# Substitutions in an antibody Fv against an HRDC domain-containing protein

The starting design is an antibody Fv, with heavy (HC) and light (LC) variable domains, modelled against an HRDC domain-containing protein from the Chryseobacterium group. All structures and binding outcomes here are computed predictions, not assay results.

Target sequence, possibly one domain of the protein: MKVKVFQIRISEEFLTADQNAINDFLEENDVMNTNSKLIEDEMNYWSVLISYQEKKSKPVSSKAVPISEEELSEEEMIIYNKLKDWRSEKAKESQLPAYIIFHNAHLLSIAKQKPSNLEDLEQINGLGKSKTEKYGTEIIEVLENA

Starting design: VH: EVQLVESGGGLIQPGGSLRLSCVVSGFTISKEDISWIRQAPGKGLEWVSVIDPDGRAWYADSVKGRFTISRDSSQNTLYLQMNSLRAEDTAVYYCARQDLGLNAWGQGTLVTVSS VL: DIQMTQSPSPLSASVGDRVTITCQASQDIDDYLNWYQQKPGKAPKLLIHDADILQAGVPSRFSGSGSGTDFTFTISSLQPEDIATYYCQQESILPLTFGGGTKVEIK

This is the structural model for those sequences.
């Protein structure tokens, strides 16, 4: 049995994203118990403690298969374009070629597979421990805010 | 079909200059990362330079300050300006598209630097 | 710079043999390792990217494995047309660097 804590911030800016994160977690795991408490501060939020077990039904990570832009749905294309925008900003900040950040094919695979956590992201083609450690949190944020 | 065709190689004396061209078809050069790779006769492969879609360029230390990668997007053509050539620059020069590896290569053009 | 150490070089084998080529990176490159085949007088051809992903049209007798620093390229049953020099190459950081090559010959 494992535990995880979520914060669900009560604001127009954060509420939907925070709710989506916990809802995705609830769908992917066997939840045994939840405890929540409203924390009143400058920004009110729910602190939610979840007791759970990991299930074998979690998506098995696989190497990305090269895909083309034509294979993306409208939603996936929006994600892909946001990922390209993120990569462009990162490449400029780091003074690196964009392909050293990620290849186009990698961003297409991320947009298609929509990994929900760093572990799933690490299993996508071209995203081992090094790229996941360096960029993974930012990629997950792009996917959550898409 | 993707095609890259290098030209501009030849025989040059040490200290001379030469400009290589790589004409591309099947993709738009301003949308891809494109590299120059060289191979000395009978030797292995050495990366020389890359240009990204924004026109930023990177170089191997062995050529930095002497070589300049550039492109003309209206002609879909990549260039490598080589100045202050040395005997160790003797090689076949390839242009190649950089995406999930160097997945498309030209036939190469030979540059020989000899007195 | 990441040094890529490739072995054996050269390699002699008979038709039908299992051929194994190894490549070691001087630091962790995740799975950002590519394999190329170069036949005499020709440009290199990408066979495998990201350590173990075959390019479209590459025969299934070719495979790759590994992550981190140690990588393996395998031809399960050597064919006459596989006579070539094989290169590993890292794509993790600039400068891109290649192994020294393995020339595969028929005994």
């Amino acid at each position: 049995m494992k535990v995880k804590v979520f914060q669900i911030r009560i604001s127009e800016e954060f509420l939907t994203a925070d709710q989506n994160a916990i809802n995705d977690f609830l769908e992917e795991n066997d939840v045994m118990n939840t405890n929540s408490k409203l924390i009143e501060d400058e920004m009110n939020y729910w602190s939610v403690l979840i007791s759970y077990q990991e299930k074998k039904s979690k998506p098995v990570s696989s190497k990305a298969v090269p895909i083309s832009e034509e294979e993306l749905s409208e939603e996936e294309m929006i994600i892909y374009n946001k990922l390209k925008d993120w990569r462009s900003e990162k490449a400029k900040e780091s003074q690196l070629p964009a392909y050293i950040i990620f290849h186009n094919a990698h961003l297409l695979s991320i947009a298609k597979q929509k990994p929900s956590n760093l572990e799933d992201l690490e299993q996508i083609n071209g995203l081992g421990k090094s790229k996941t450690e360096k960029y993974g949190t930012e990629i997950i944020e792009v996917l959550e805010n898409a | 079909e993707v095609q890259l065709v290098e030209s501009g190689g030849g025989l040059i004396q040490p200290g001379g200059s030469l400009r290589l061209s790589c004409v591309v078809s099947g993709f738009t050069i301003s949308k891809e990362d494109i590299s120059w790779i060289r191979q000395a006769p009978g030797k292995g492969l050495e990366w020389v330079s890359v240009i990204d879609p924004d026109g930023r360029a990177w170089y191997a230390d062995s050529v930095k300050g002497r070589f300049t990668i550039s492109r003309d997007s209206s002609q879909n053509t990549l260039y490598l300006q080589m100045n202050s050539l040395r005997a160790e620059d003797t090689a076949v020069y390839y242009c190649a598209r950089q995406d999930l590896g160097l997945n498309a290569w030209g036939q190469g053009t030979l540059v020989t630097v000899s007195s | 710079d990441i040094q890529m150490t490739q072995s054996p070089s050269p390699l002699s084998a008979s038709v039908g043999d299992r051929v194994t080529i190894t490549c070691q990176a001087s630091q962790d490159i995740d799975d950002y390792l590519n394999w190329y085949q170069q036949k005499p007088g020709k440009a290199p051809k990408l066979l495998i990217h990201d350590a173990d992903i075959l390019q479209a049209g590459v025969p299934s007798r070719f495979s790759g494995s590994g992550s981190g620093t140690d990588f393996t390229f395998t031809i399960s049953s050597l064919q006459p047309e596989d006579i070539a020099t094989y290169y590993c190459q890292q794509e993790s950081i600039l400068p891109l660097t290649f192994g020294g090559g393995t020339k595969v010959e028929i005994k």

Numbering is sequential along each chain. HC D33, HC V50, HC Q98 and LC E91 surround target Y99. In CDR-H2, HC R56 hydrogen-bonds to the target backbone at A91 and L96, while HC W58 lies along target Q95 to P97. HC L100 rests against target H103, A105 and H106. LC L94 meets target P97 and I100, and CDR-L1 and CDR-L2 reach the target stretch from N125 to K131.

## 1. Mutant HC D52S

The binder is modified through HC D52S, and its predicted affinity holds steady. Aspartate and serine alike only graze target P97. The pose shifts: HC L100 loses its backbone hydrogen bond to target H103, while LC Y32 gains a bond to target H106, perhaps compensating. The starting design remains the incumbent.

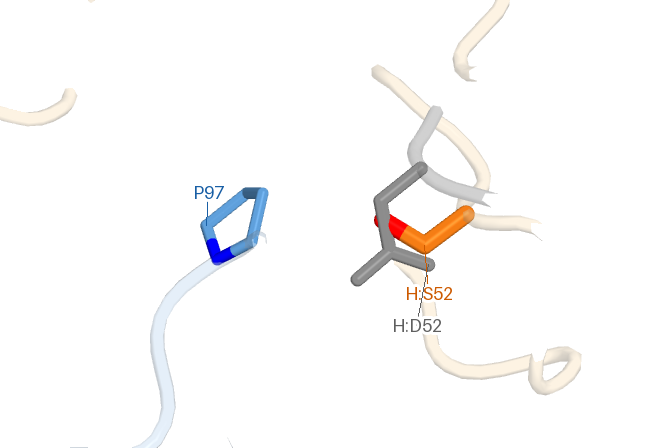
HC D52S beside target P97, with the old side chain gray, the new one orange and the target blue. Dashes in these pictures mark polar contacts in a single prediction; only those that persist from model to model count as bonds in the text.

## 2. Mutant LC P95E

Change: LC P95E. Predicted hold on the target: much tighter. Neither residue at this CDR-L3 position keeps a target contact, so the effect may be indirect, perhaps through a loop freed from proline's constraint. Elsewhere, HC P53 meets target A98, LC D50 meets target G126, and LC D30 leaves target S130. This mutant becomes the incumbent.

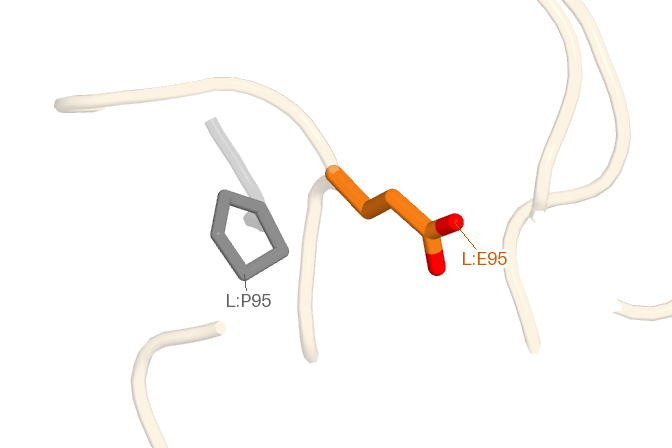
LC P95E, with no target residue near enough to draw.

## 3. Mutant LC S92P

With LC S92P, the binder is predicted to outperform the incumbent, and replaces it. Both residues only brush target I100, so proline may act by shaping CDR-L3. HC D33 gains packing and a hydrogen bond to the backbone of target A98, although HC W58 lets go of target Q95.

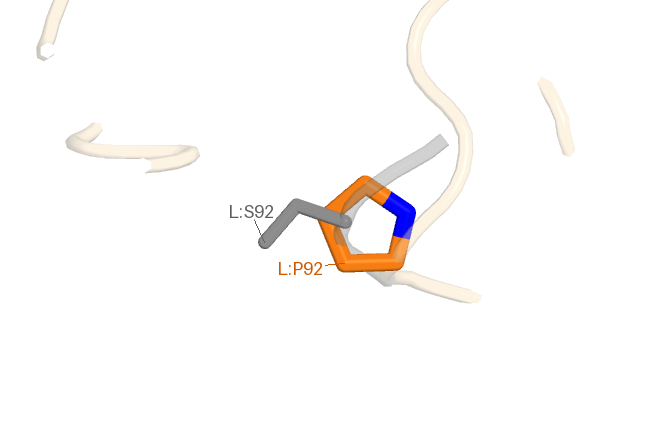
LC S92P, with no target residue within drawing range.

## 4. Mutant HC R56H + LC Y32R

The modelled interface after HC R56H + LC Y32R is much less stable. Histidine keeps neither the arginine's packing on target A91 nor its bond to the target L96 backbone. LC R32 still touches target K131, but brings positive charges together. Either substitution could be responsible, and neither is kept.

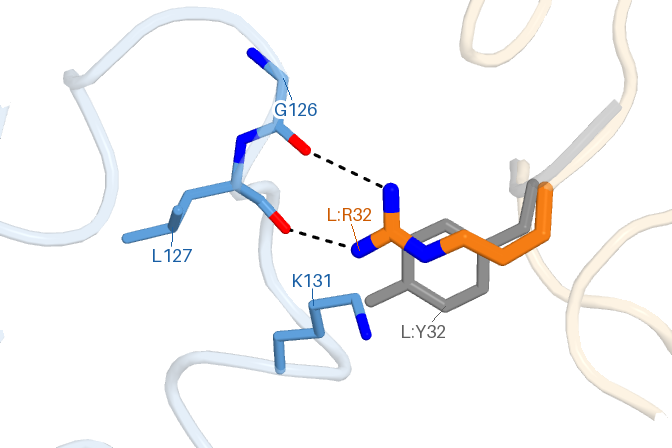
LC Y32R with target G126, L127 and K131, the old binder overlaid on the new pose.

## 5. Mutant HC D33W + HC D54S

HC D33W + HC D54S modifies the binder, and its predicted affinity falls sharply. In the incumbent, HC D33 hydrogen-bonds to the target backbone at A98 and Y99, and HC D54 to target S88. The mutant cannot be placed reliably, so its contacts are unknown. Bulky tryptophan seems unlikely to reproduce the aspartate's bonds. The incumbent stays.

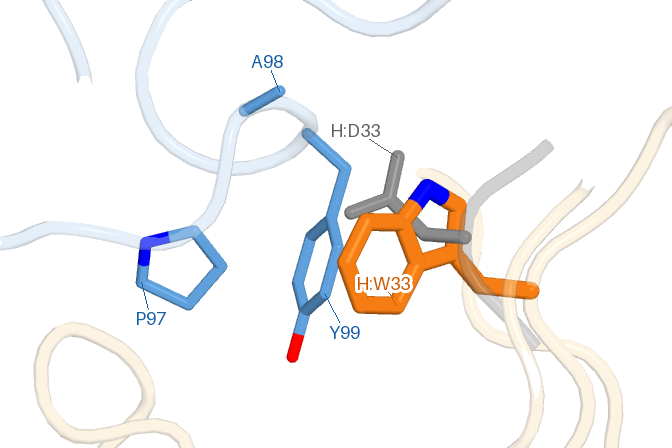
HC D33W with target P97, A98 and Y99.

## 6. Mutant HC D33R + LC L54I

Change: HC D33R + LC L54I. Expected hold on the target: far looser, so the pair is dropped. No dependable binding arrangement emerges. LC L54 only skims target K63 and A64 in the incumbent, which makes the longer, oppositely charged residue at HC 33 the likelier cause, though it is not isolated.

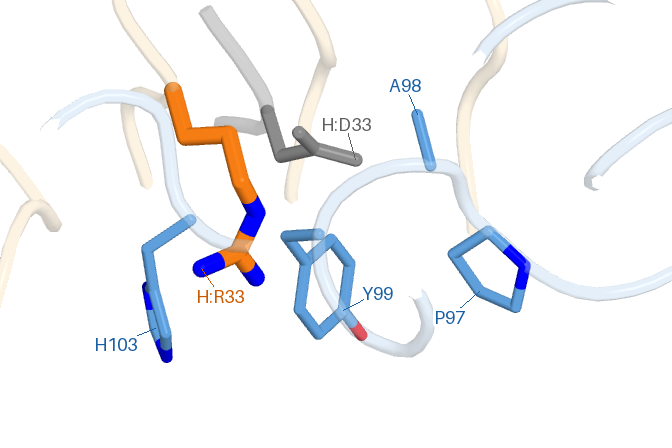
HC D33R with target P97, A98, Y99 and H103.

## 7. Mutant HC R56K + HC L100E

Assessed HC R56K + HC L100E; the binder is predicted to underperform the incumbent badly. Lysine retains the charge but loses target A91 and L96, merely grazing target K92. Glutamate preserves leucine's contacts with target H103, A105 and H106, though partly burying a charge may be costly. Neither is carried forward.

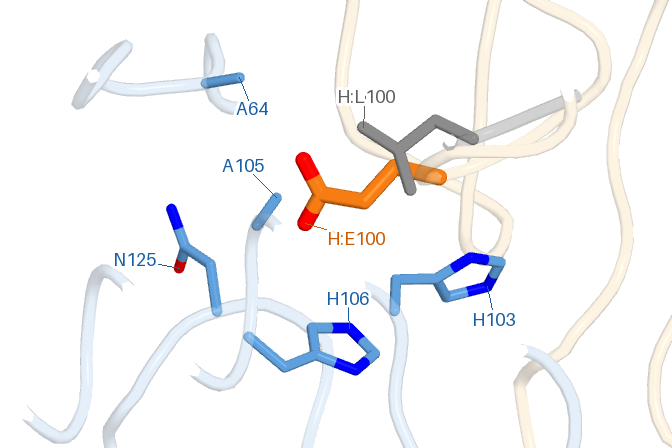
HC L100E with target A64, H103, A105, H106 and N125.

## 8. Mutant LC L96I

After LC L96I, the modelled interface is plausibly as stable as before. Both hydrophobic isomers sit at the fringe of target Y99. HC W58 recovers its contacts with target Q95 without evident benefit, and the incumbent stands.

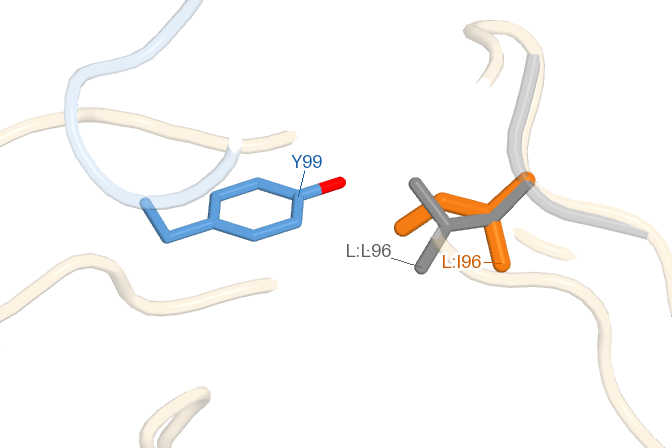
LC L96I near target Y99, the old binder overlaid on the new pose.

## 9. Mutant HC D33L + HC W58G

The binder is altered through HC D33L + HC W58G, and its computed affinity drops steeply. Its placement is uncertain. Leucine is near aspartate in size, but its side chain cannot hydrogen-bond to the target backbone, and glycine removes the ring covering target L96 and P97. Both losses may matter, and the pair is set aside.

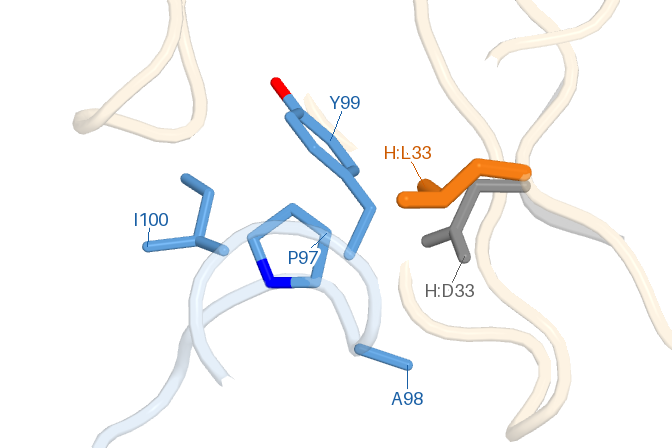
HC D33L with target P97 to I100, the mutant overlaid on the earlier design's pose.

## 10. Mutant HC E32N + HC Q98I

Change: HC E32N + HC Q98I. Predicted hold on the target: tighter. Asparagine maintains glutamate's hydrogen bond to target N104. Isoleucine gives up glutamine's bond to target Y99 but stays against it, and a nonpolar neighbor may suit that aromatic ring. HC W58 and LC Y32 gain bonds to the target backbone at Q95 and L127, respectively. The credit cannot be divided, and both substitutions enter the incumbent.

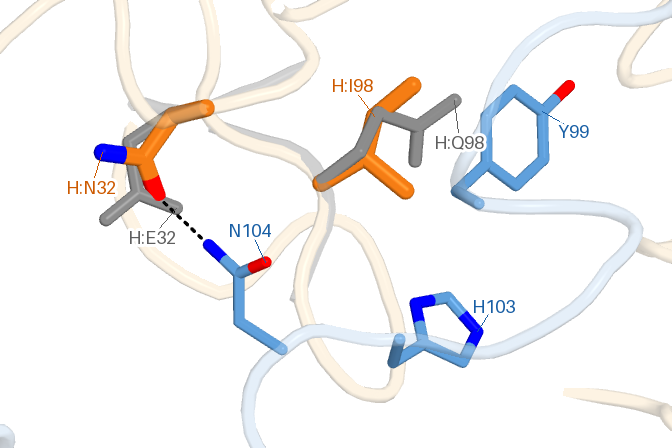
HC E32N + HC Q98I with target Y99, H103 and N104, the old binder overlaid on the new pose.

## 11. Mutant HC V50Y

With HC V50Y, the binder is expected to underperform the incumbent. Tyrosine presses against target P97 and Y99, which valine scarcely reaches. However, HC D33 and HC D52 both lose hydrogen bonds to the target A98 backbone, suggesting that the added bulk displaces more valuable contacts. Valine stays.

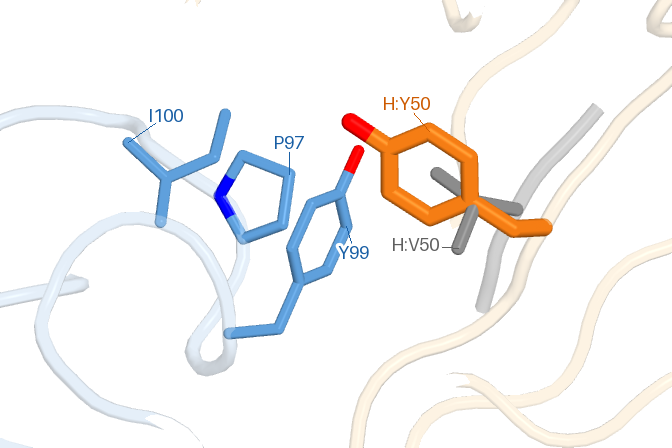
HC V50Y with target P97, Y99 and I100.

## 12. Mutant LC L96S

The computed interface after LC L96S is plausibly as stable as before. In this incumbent the leucine does lie against target Y99, while serine makes no lasting contact, so that packing appears dispensable. HC R56 also reaches target K92. The incumbent is unchanged.

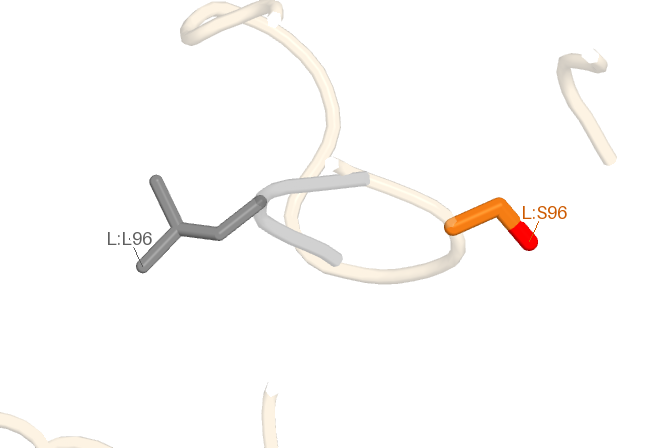
LC L96S, the old binder overlaid on the new pose, with no target residue near enough to draw.

## 13. Mutant HC D52I + HC R56W

HC D52I + HC R56W alters CDR-H2, and predicted affinity falls a long way. Isoleucine touches target P97 and Y99 but forfeits aspartate's bond to the target A98 backbone. Tryptophan loses arginine's contacts and finds no steady partner. The pose shifts, and HC N32 and HC D33 lose their hydrogen bonds to the target too. Neither substitution is kept.

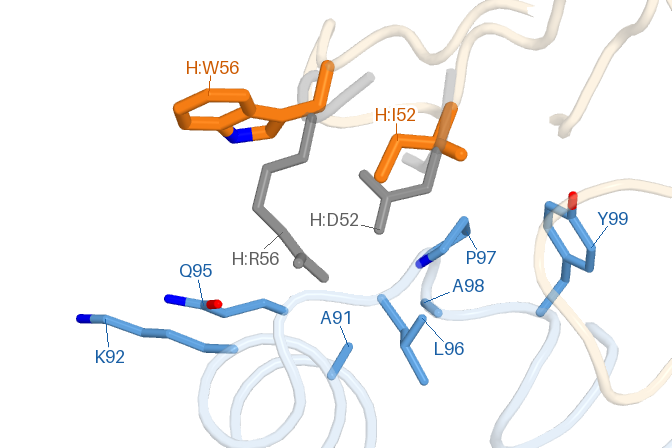
HC D52I + HC R56W with target A91, K92 and Q95 to Y99.

## 14. Mutant HC D33P

Change: HC D33P. Modelled hold on the target: looser. Proline still contacts target Y99, but the bonds to the target backbone at A98 and Y99 disappear, as does the bond from HC D54 to target S88. This lone substitution suggests that packing cannot replace the hydrogen bonding of aspartate, which is retained.

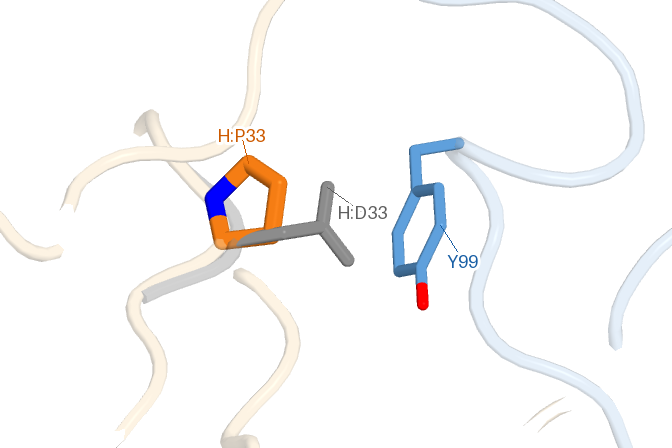
HC D33P beside target Y99, the old binder overlaid on the new pose.

## 15. Mutant HC W58F + LC L94P

Assessed HC W58F + LC L94P; the binder is predicted to perform like the incumbent, which stays. Phenylalanine covers target Q95, L96 and P97 without tryptophan's hydrogen bond. Proline keeps leucine's contact with target P97 and adds target L96. Either the lost bond matters little or the new packing offsets it.

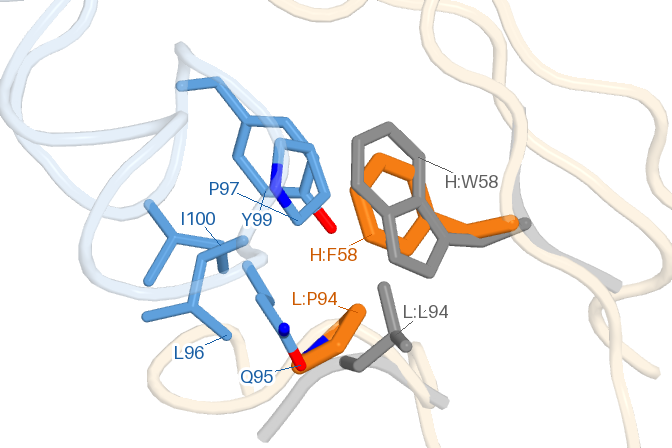
HC W58F + LC L94P with target Q95, L96, P97, Y99 and I100.

## 16. Mutant HC K31L

After HC K31L, the predicted interface is plausibly just as stable. The salt bridge to target E69 goes, while the hydrogen bond to target N104, made by the binder's backbone, survives. The charge pair seems minor, or is balanced by new contacts such as LC D30 bonding to target S130. The incumbent keeps lysine.

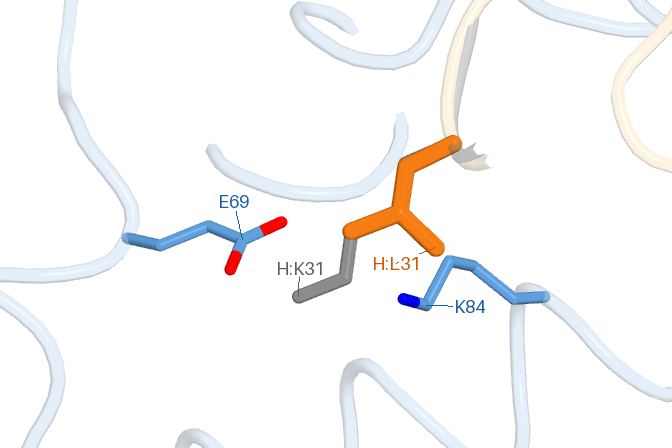
HC K31L with target E69 and K84, the old binder overlaid on the new pose.

## The final design and what the target wants

The best design carries HC E32N + HC Q98I + LC S92P + LC P95E, and is predicted to bind far better than the start, with a confidently modelled interface.

Final design: VH: EVQLVESGGGLIQPGGSLRLSCVVSGFTISKNDISWIRQAPGKGLEWVSVIDPDGRAWYADSVKGRFTISRDSSQNTLYLQMNSLRAEDTAVYYCARIDLGLNAWGQGTLVTVSS VL: DIQMTQSPSPLSASVGDRVTITCQASQDIDDYLNWYQQKPGKAPKLLIHDADILQAGVPSRFSGSGSGTDFTFTISSLQPEDIATYYCQQEPILELTFGGGTKVEIK

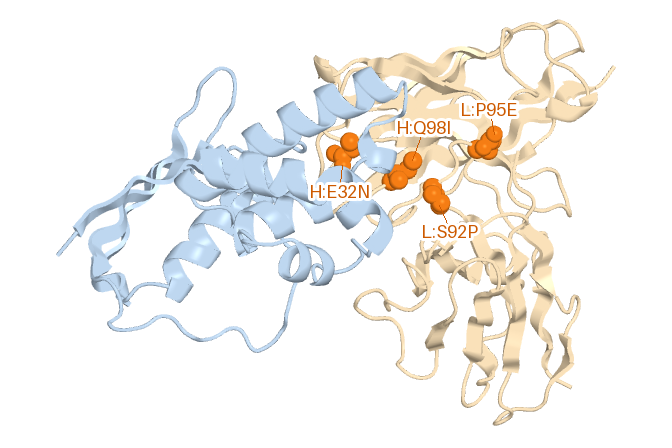
The final complex, with the target pale blue, the binder pale orange and side chains that differ from the start as orange spheres.

The predictions favor a binder that hydrogen-bonds to the target backbone from L96 to Y99 while enclosing the target Y99 ring. Aspartate at HC 33, a short hydrogen-bond acceptor, has the clearest support. Arginine also appears preferred at HC 56: histidine, lysine and tryptophan all lose its contacts, though each comes with a second substitution. HC D52 joins this network in later designs, although serine is tolerated at the start.

Around these bonds, the favored designs place an aromatic ring at HC 58 over target P97, leucine at HC 100 against target H103, A105 and H106, and isoleucine at HC 98 together with asparagine at HC 32. LC P92 and LC E95 improve predicted binding with little or no target contact, so CDR-L3 shape probably matters too. HC 31 and LC 96 tolerate the substitutions tried.

The predictions argue against bulk at HC 50 and against trading bonds to the target backbone for extra packing. Less certainly, they disfavor a positive charge beside target K131, an acid at HC 100 and removal of the ring at HC 58.